A proline set within a helix is the most distinctive residue of this site on the xylose isomerase-like TIM barrel domain-containing protein from Haloferax sp. Atlit-12N. Around it lie leucines, valines, alanines and several acidic side chains. The binder is a 119-residue nanobody. Nothing here has been measured: all structures and effects on binding are model predictions.

Target sequence: MDTVVLPYLDAAHFDSAEAVTETAALVESVAVPLKDAGFDFCYHNHDHELTSVSGEYETALDLLAAELETVDLELDVGWVQAAGHDPVTFLERHADHIDLVHAKDIVTATRTPVEAGTGDVDFKAIEVAVRDAGCSWAIYEHDSPSDPLDSLSHGAGFLSAWKKR

Starting nanobody: QVQLVESGGGLVQAGGSLRLSCAASGYISSLLTMGWYRQAPGKERELVAGIIILFGFTYYADSVKGRFTISRDNAKNTVYLQMNSLKPEDTAVYYCAATRYRRPDDYYWGQGTQVTVSS

The predicted pose of the binder on its target:
Amino acid sequence: MDTVVLPYLDAAHFDSAEAVTETAALVESVAVPLKDAGFDFCYHNHDHELTSVSGEYETALDLLAAELETVDLELDVGWVQAAGHDPVTFLERHADHIDLVHAKDIVTATRTPVEAGTGDVDFKAIEVAVRDAGCSWAIYEHDSPSDPLDSLSHGAGFLSAWKKR
Amino acid sequence: QVQLVESGGGLVQAGGSLRLSCAASGYISSLLTMGWYRQAPGKERELVAGIIILFGFTYYADSVKGRFTISRDNAKNTVYLQMNSLKPEDTAVYYCAATRYRRPDDYYWGQGTQVTVSS
């Protein structure tokens, strides 16, 4: 089954609990014709969704994950960490709603995407959490590929070394 | 009530190009998606390309990625499908389709336009 990824929604969609609830409903409505056509549908986060909202959830992304029904997250752990949140804890809270983990590396202080293994992301902790959650993951080399494909690299040597364990 | 009017189909040699148009009219303020489906003889209707109206994002079947481009003229409520590098396998009736926000499982369909690609 092919997956369509919604790669970004601007901050207005996450400015309040009401905005998040409306966003979840719209995204779920879009999923209907896509699933009818044979696609899965996922939302890919950046850092701005980790903003605080009023209510019982720590961030807008937490609330979105809780309100989505058929749409999964494609979780970018680098952006979660850049926003000041622990991606392992986030993954554990929302494992049932995460289809794929993007293991992009980032220098947290500057919010700068970097080559895997050269930044601040704890890939060993991410690998354990991904395995425990039963979801898929892939490591991207950079945030701005020259290839128009949004497909994940499963053959990266870094990821392969981790999978041997 | 949404009406969809297609144009631009025809006969073309393999490797050629066609541009399909779909003009939407009627109650268009609640449109959720617009796009193109196709049906070849003896096959089920399949998605070709779509646009999520509110979010402005496009999506494609794998078989047409890199060859077909969907676009929208917001001022005219018209969706286009630019079909390049056409292959005989692209021969089908192409249907414009739309959905609305509150009933996303209710499809509005155009009448269809024939695209025939000769080898």

Numbering is sequential along each chain, with no antibody scheme. The starting design lays CDR2 against hydrophobic target residues such as Leu6, Leu26 and Leu34, while CDR1 and CDR3 meet the helix around Ser29. Each trial changes the nanobody and is compared with the current lead, initially this design.

What happens with valine in place of Leu32 in CDR1 and methionine in place of Leu54 in CDR2?

Result: The pair is computed to be favorable and becomes the current lead. The shorter valine keeps the target's Ser29 but releases Val30, while methionine takes over the contact with target Leu26. The pose shifts: binder Thr33, Ile52 and Tyr59 gain target Pro33, Leu34 and Phe39, respectively, and binder Phe55 leaves Leu26. A better overall seating may be responsible, but neither change can be credited alone.

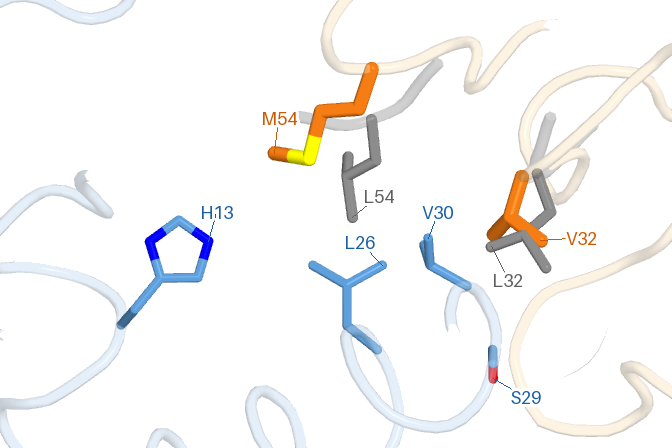
Valine in place of Leu32 and methionine in place of Leu54 near target His13, Leu26, Ser29 and Val30, with old side chains gray, new ones orange and target residues blue. The close-ups each come from a single predicted structure, whose polar contacts are dashed; the text goes by what most predictions agree on, which may be fewer bonds.

How does proline in place of Tyr101 in CDR3 fare?

Result: It is computed to be strongly unfavorable. Tyrosine lies against the target's Ala25 and Leu26 and hydrogen-bonds to the backbone of Glu22, whereas proline only grazes Ser29. Binder Arg102 also loses its backbone hydrogen bond to Ser29. Proline probably covers too little of the helix and may constrain the loop.

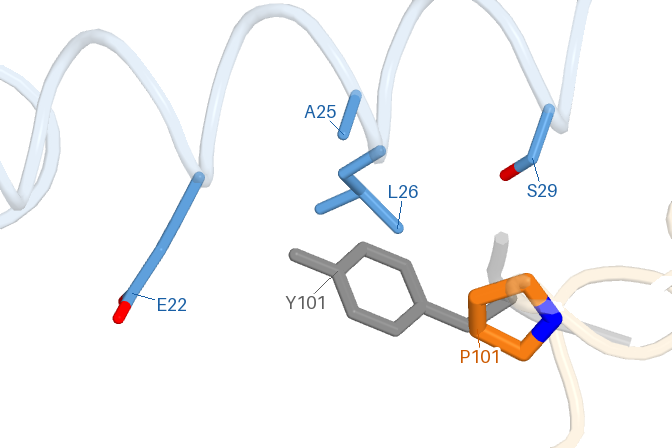
Proline in place of Tyr101, with target Glu22, Ala25, Leu26 and Ser29.

What about tyrosine in place of Phe55 in CDR2, together with glycine in place of Tyr101?

Result: This combination is computed to be highly unfavorable. No reliable pose emerges, so the new contacts are unknown. In the current lead, Phe55 rests on target Leu6 and Leu9, and Tyr101 covers Ala25 and Leu26. A hydroxyl among leucines or the missing ring could each be costly.

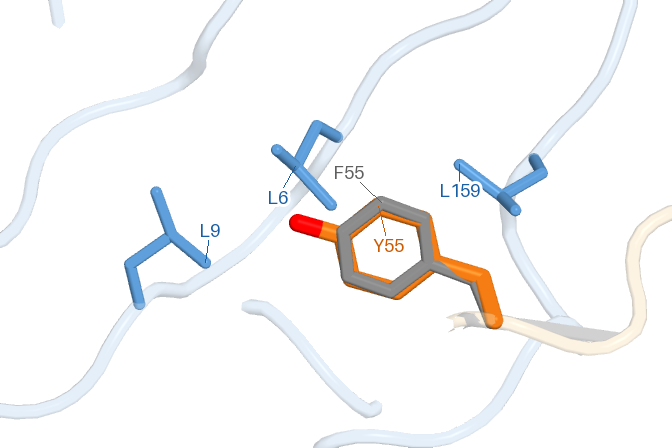
Tyrosine in place of Phe55, laid onto the earlier design's pose, with target Leu6, Leu9 and Leu159.

What follows from arginine in place of Tyr59 in CDR2?

Result: The change is computed to be very unfavorable. Tyrosine sits against the target's Leu34 and Phe39, but the arginine variant cannot be placed with confidence. A charged group is plausibly a poor substitute for a ring on this nonpolar patch.

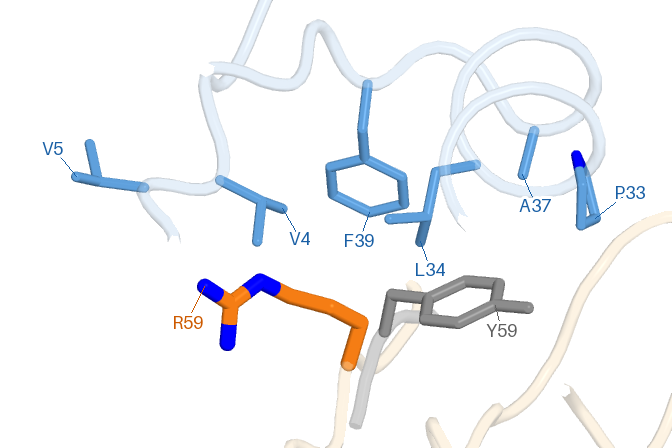
Arginine in place of Tyr59, with target Val4, Val5, Pro33, Leu34, Ala37 and Phe39.

How does the design respond to phenylalanine in place of Tyr101?

Result: The change is computed to be favorable, and the current lead now carries it alongside Val32 and Met54. The ring still covers target Ala25 and Leu26, while the hydrogen bond to the Glu22 backbone goes with the hydroxyl. That bond evidently is dispensable, perhaps because it does not repay the cost of taking the hydroxyl out of water.

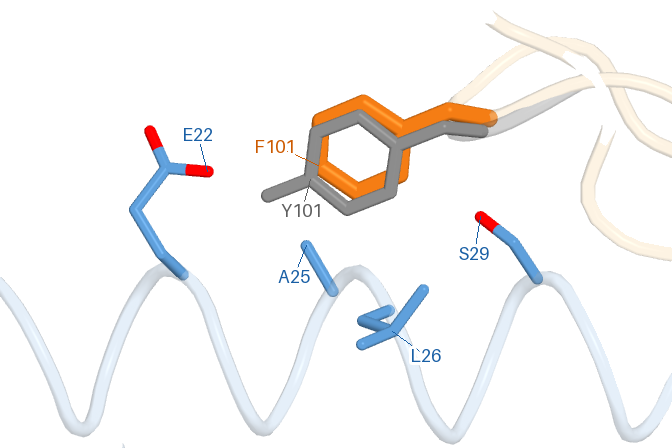
Phenylalanine in place of Tyr101, with target Glu22, Ala25, Leu26 and Ser29.

What comes of asparagine in place of Phe101 and glutamate in place of Asp106, both in CDR3?

Result: Together they are computed to be unfavorable. Asparagine trades the ring's contacts with target Ala25 and Leu26 for a hydrogen bond to Ser29. Binder Arg102 loses its salt bridge to target Glu22 and its backbone bond to Ser29, and binder Val32 also leaves Ser29. Neither acid at 106 touches the target steadily, so suspicion falls on position 101.

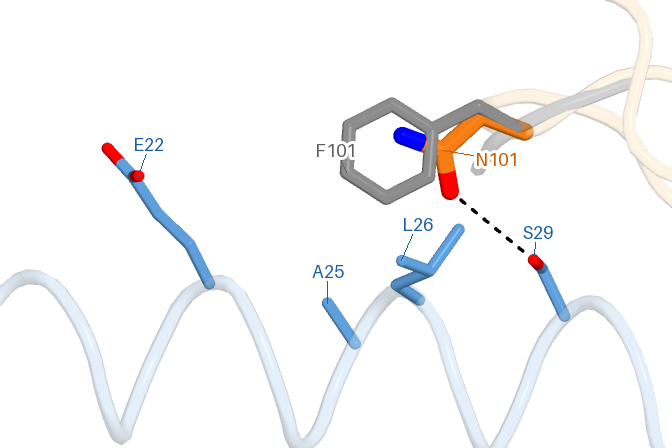
Asparagine in place of Phe101, with target Glu22, Ala25, Leu26 and Ser29.

What does arginine in place of Ile52 in CDR2 do?

Result: Its effect is computed to be strongly unfavorable. In the current lead, isoleucine nestles against the target's Val30 and Phe41; with arginine, the model finds no dependable arrangement. A long, charged side chain probably cannot settle among these hydrophobic neighbors.

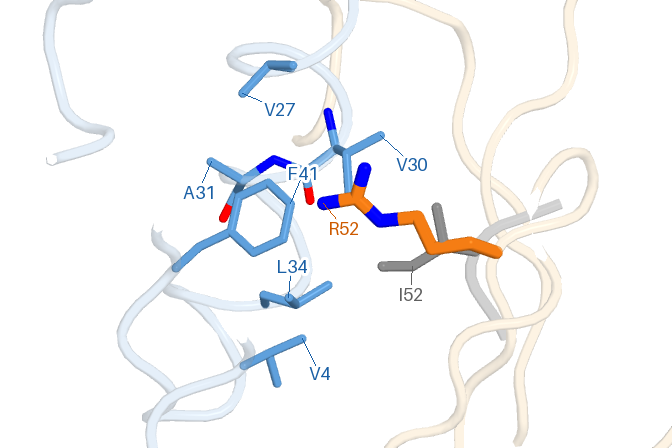
Arginine in place of Ile52, laid onto the earlier design's pose, with target Val4, Val27, Val30, Ala31, Leu34 and Phe41.

How does asparagine in place of Phe101 fare with proline in place of Asp105 in CDR3?

Result: The pair is computed to be about neutral, so the current lead stays. In a shifted pose, asparagine keeps target Ala25 and Leu26 and hydrogen-bonds to the Leu26 backbone. Aspartate only brushes the target's Val32, whereas proline lies against Glu28, Ser29 and Val32.

Elsewhere, binder Val32 gains target Leu26 and Val30, and binder Tyr37 bonds to target Asp36. Binder Tyr59, Lys65 and Thr99 lose target Phe39, Asp2 and Pro33, respectively. Gains and losses seem to cancel.

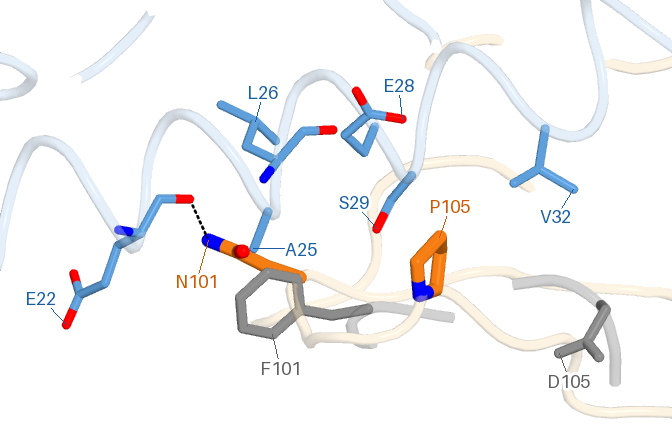
Asparagine in place of Phe101 and proline in place of Asp105, with target Glu22, Ala25, Leu26, Glu28, Ser29 and Val32.

And asparagine in place of Phe101 by itself?

Result: Alone, it is computed to be unfavorable. It touches target Leu26 and hydrogen-bonds to Ser29, but the Ala25 contact disappears, as does binder Arg102's salt bridge with Glu22. The comparison suggests that proline at 105 compensates for asparagine in the preceding trial.

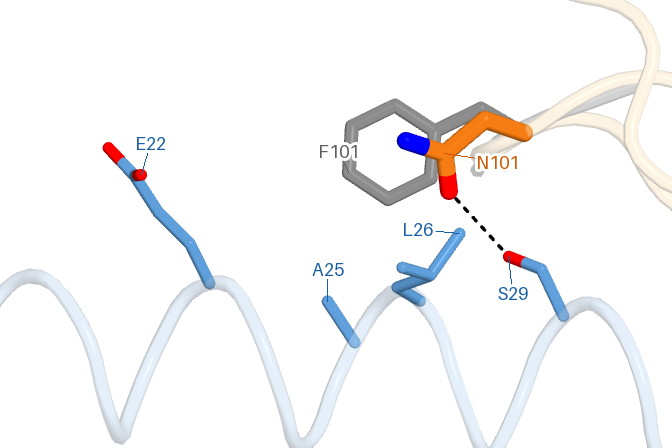
Asparagine in place of Phe101, with target Glu22, Ala25, Leu26 and Ser29.

What happens with tryptophan in place of Tyr59 and tyrosine in place of Thr99 in CDR3?

Result: The two are computed to be highly unfavorable. Tryptophan keeps target Leu34 but loses Phe39. Tyrosine at 99 extends threonine's contact with target Pro33 to Ser29 and Val32, and binder Val32 gains Val30. However, binder Lys65 and Arg102 lose their salt bridges to target Asp2 and Glu22, and binder Pro104 leaves Ser29. The added bulk may displace neighbors, though either change could be responsible.

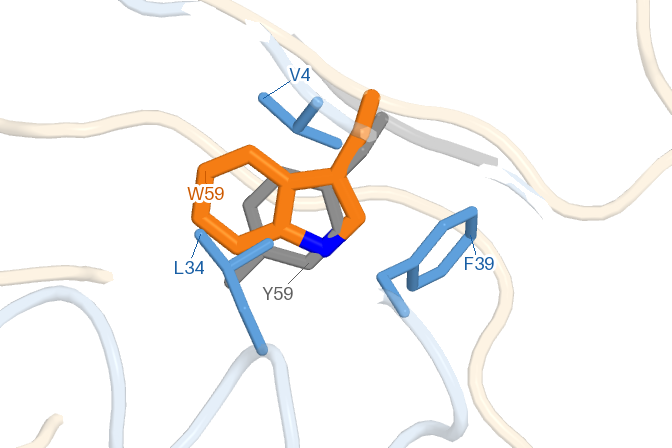
Tryptophan in place of Tyr59, with target Val4, Leu34 and Phe39.

What is the effect of arginine in place of Pro104 in CDR3?

Result: It is computed to be unfavorable. Arginine retains proline's contacts with target Ser29 and Val32 and adds salt bridges to Glu28 and Glu69. Binder Val32 gains target Val30, while binder Thr99 loses Pro33. The contacts do not readily explain the result; proline's rigidity may be worth more than the charge pairs.

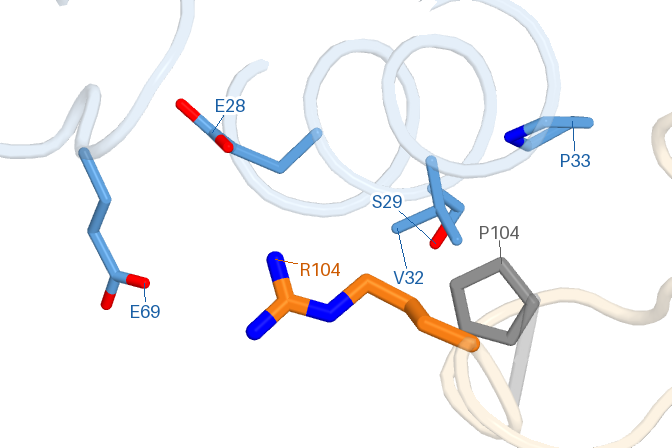
Arginine in place of Pro104, with target Glu28, Ser29, Val32, Pro33 and Glu69.

How about arginine in place of Phe101?

Result: This change is computed to be unfavorable. Arginine lies along target Glu22 and Leu26 and bonds to the Glu22 backbone, but gives up Ala25. Binder Arg102 loses both its Glu22 salt bridge and its backbone bond to Ser29. The new arginine may disturb its neighbor while covering the helix less well than a ring.

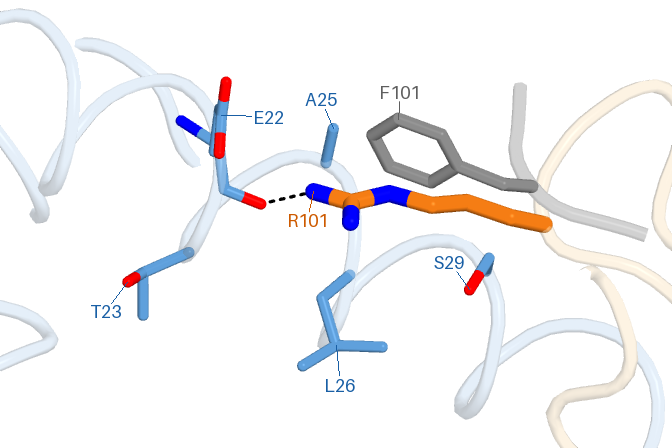
Arginine in place of Phe101, with target Glu22, Thr23, Ala25, Leu26 and Ser29.

What happens with leucine in place of the binder's Val32, restoring the starting residue?

Result: The reversal is computed to be strongly unfavorable. Leucine reaches target Val30 as well as Ser29, and binder Phe101 gains Ser29, but binder Arg102 loses its links to Glu22 and Ser29. The larger side chain may crowd CDR3. This supports a role for valine in the first trial's gain.

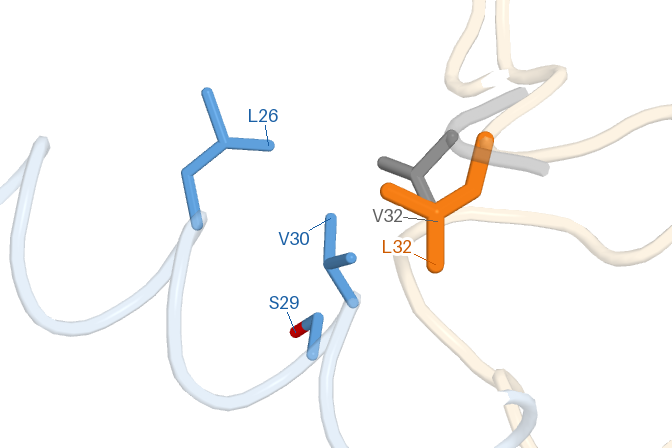
Leucine in place of binder Val32, with target Leu26, Ser29 and Val30.

How does arginine in place of Tyr107 in CDR3 fare?

Result: The swap is computed to be unfavorable. Both residues touch target Pro33, and tyrosine's hydrogen bond to Asp36 becomes a salt bridge. Binder Val32 also gains target Val30. No lost contact explains the outcome, though a flexible arginine may cost more to hold in place than a ring.

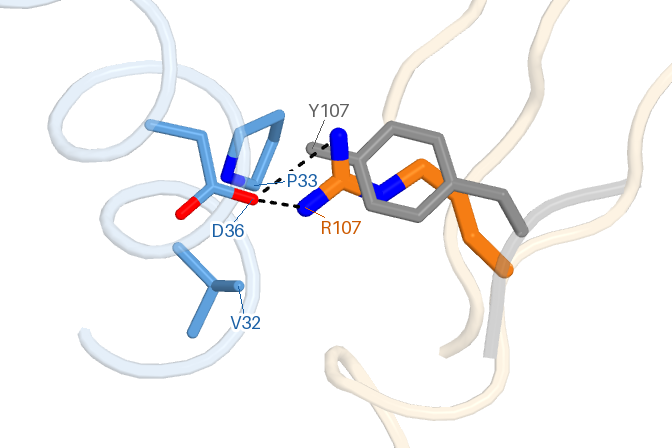
Arginine in place of Tyr107, with target Val32, Pro33 and Asp36.

What does serine in place of Thr33 in CDR1 do?

Result: This change is computed to be favorable and joins the current lead. Serine lacks threonine's methyl group but still touches target Pro33, and binder Tyr59 gains target Ala37. Binder Thr99 and Tyr107 leave Pro33, and binder Lys65 loses its salt bridge with target Asp2. The contacts give no clear reason for the gain, although a smaller residue may fit more easily against the proline.

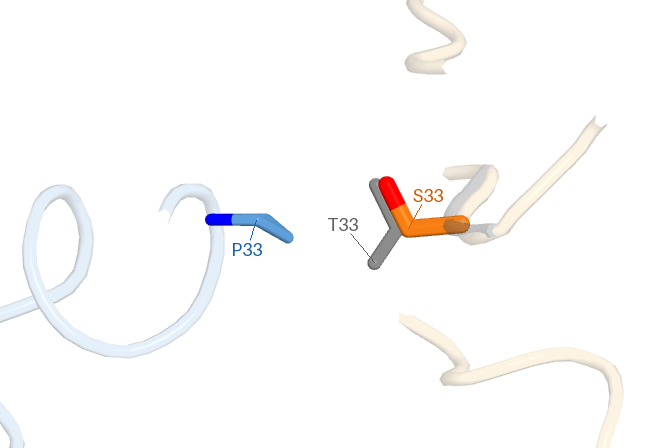
Serine in place of Thr33 beside target Pro33, with the old binder laid onto the new pose.

What comes of asparagine in place of Phe101 with glycine in place of Pro104?

Result: The combination is computed to be unfavorable. Asparagine keeps target Leu26 but not Ala25. Glycine only skims the target's Val32, where proline meets both Ser29 and Val32, and binder Arg102 loses its backbone bond to Ser29. CDR3 probably loses both coverage and stiffness, but glycine's own share is not isolated.

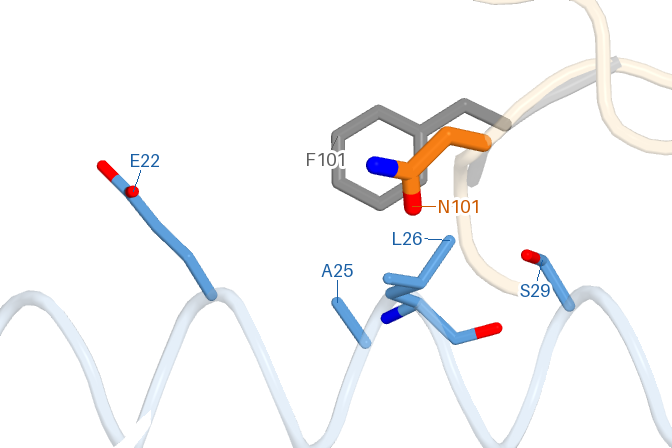
Asparagine in place of Phe101, with target Glu22, Ala25, Leu26 and Ser29.

The best design overall carries Val32, Ser33, Met54 and Phe101. It is computed to be far more favorable than the start, with moderate confidence in its predicted interface.

Final nanobody: QVQLVESGGGLVQAGGSLRLSCAASGYISSLVSMGWYRQAPGKERELVAGIIIMFGFTYYADSVKGRFTISRDNAKNTVYLQMNSLKPEDTAVYYCAATRFRRPDDYYWGQGTQVTVSS

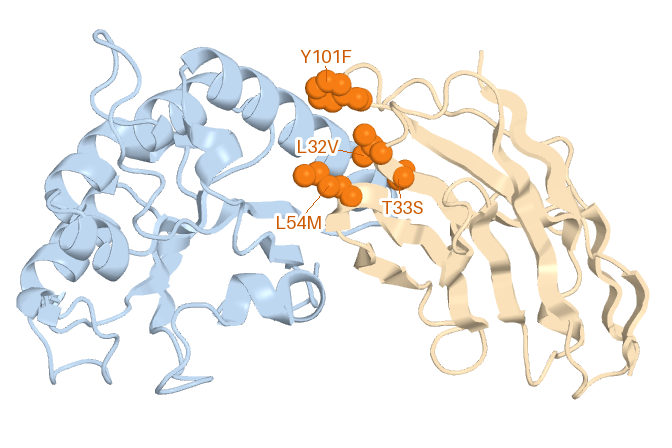
The whole final complex, with the target pale blue, the binder pale orange and side chains that differ from the start as orange spheres.

What does this target want from a binder?

The predictions favor a hydrophobic CDR2: Ile52 against target Val30 and Leu34, Met54 against Leu26, Phe55 and Phe57 around Leu159, and Tyr59 across Leu34, Ala37 and Phe39. In CDR1 they favor small residues, valine at 32 against target Ser29 and serine at 33 against Pro33. In CDR3 they favor phenylalanine at 101 over target Ala25 and Leu26, proline at 104 against Ser29 and Val32, and tyrosine at 107 bonding to Asp36. Binder Arg102 is never varied, but its links to target Glu22 and Ser29 are lost in many unfavorable variants and appear worth preserving.

The predictions disfavor leucine at binder position 32, proline or a lone asparagine at 101, and arginine at 52, 59, 101, 104 or 107. Even beside the target's acidic residues, they favor well-fitted side chains over added salt bridges.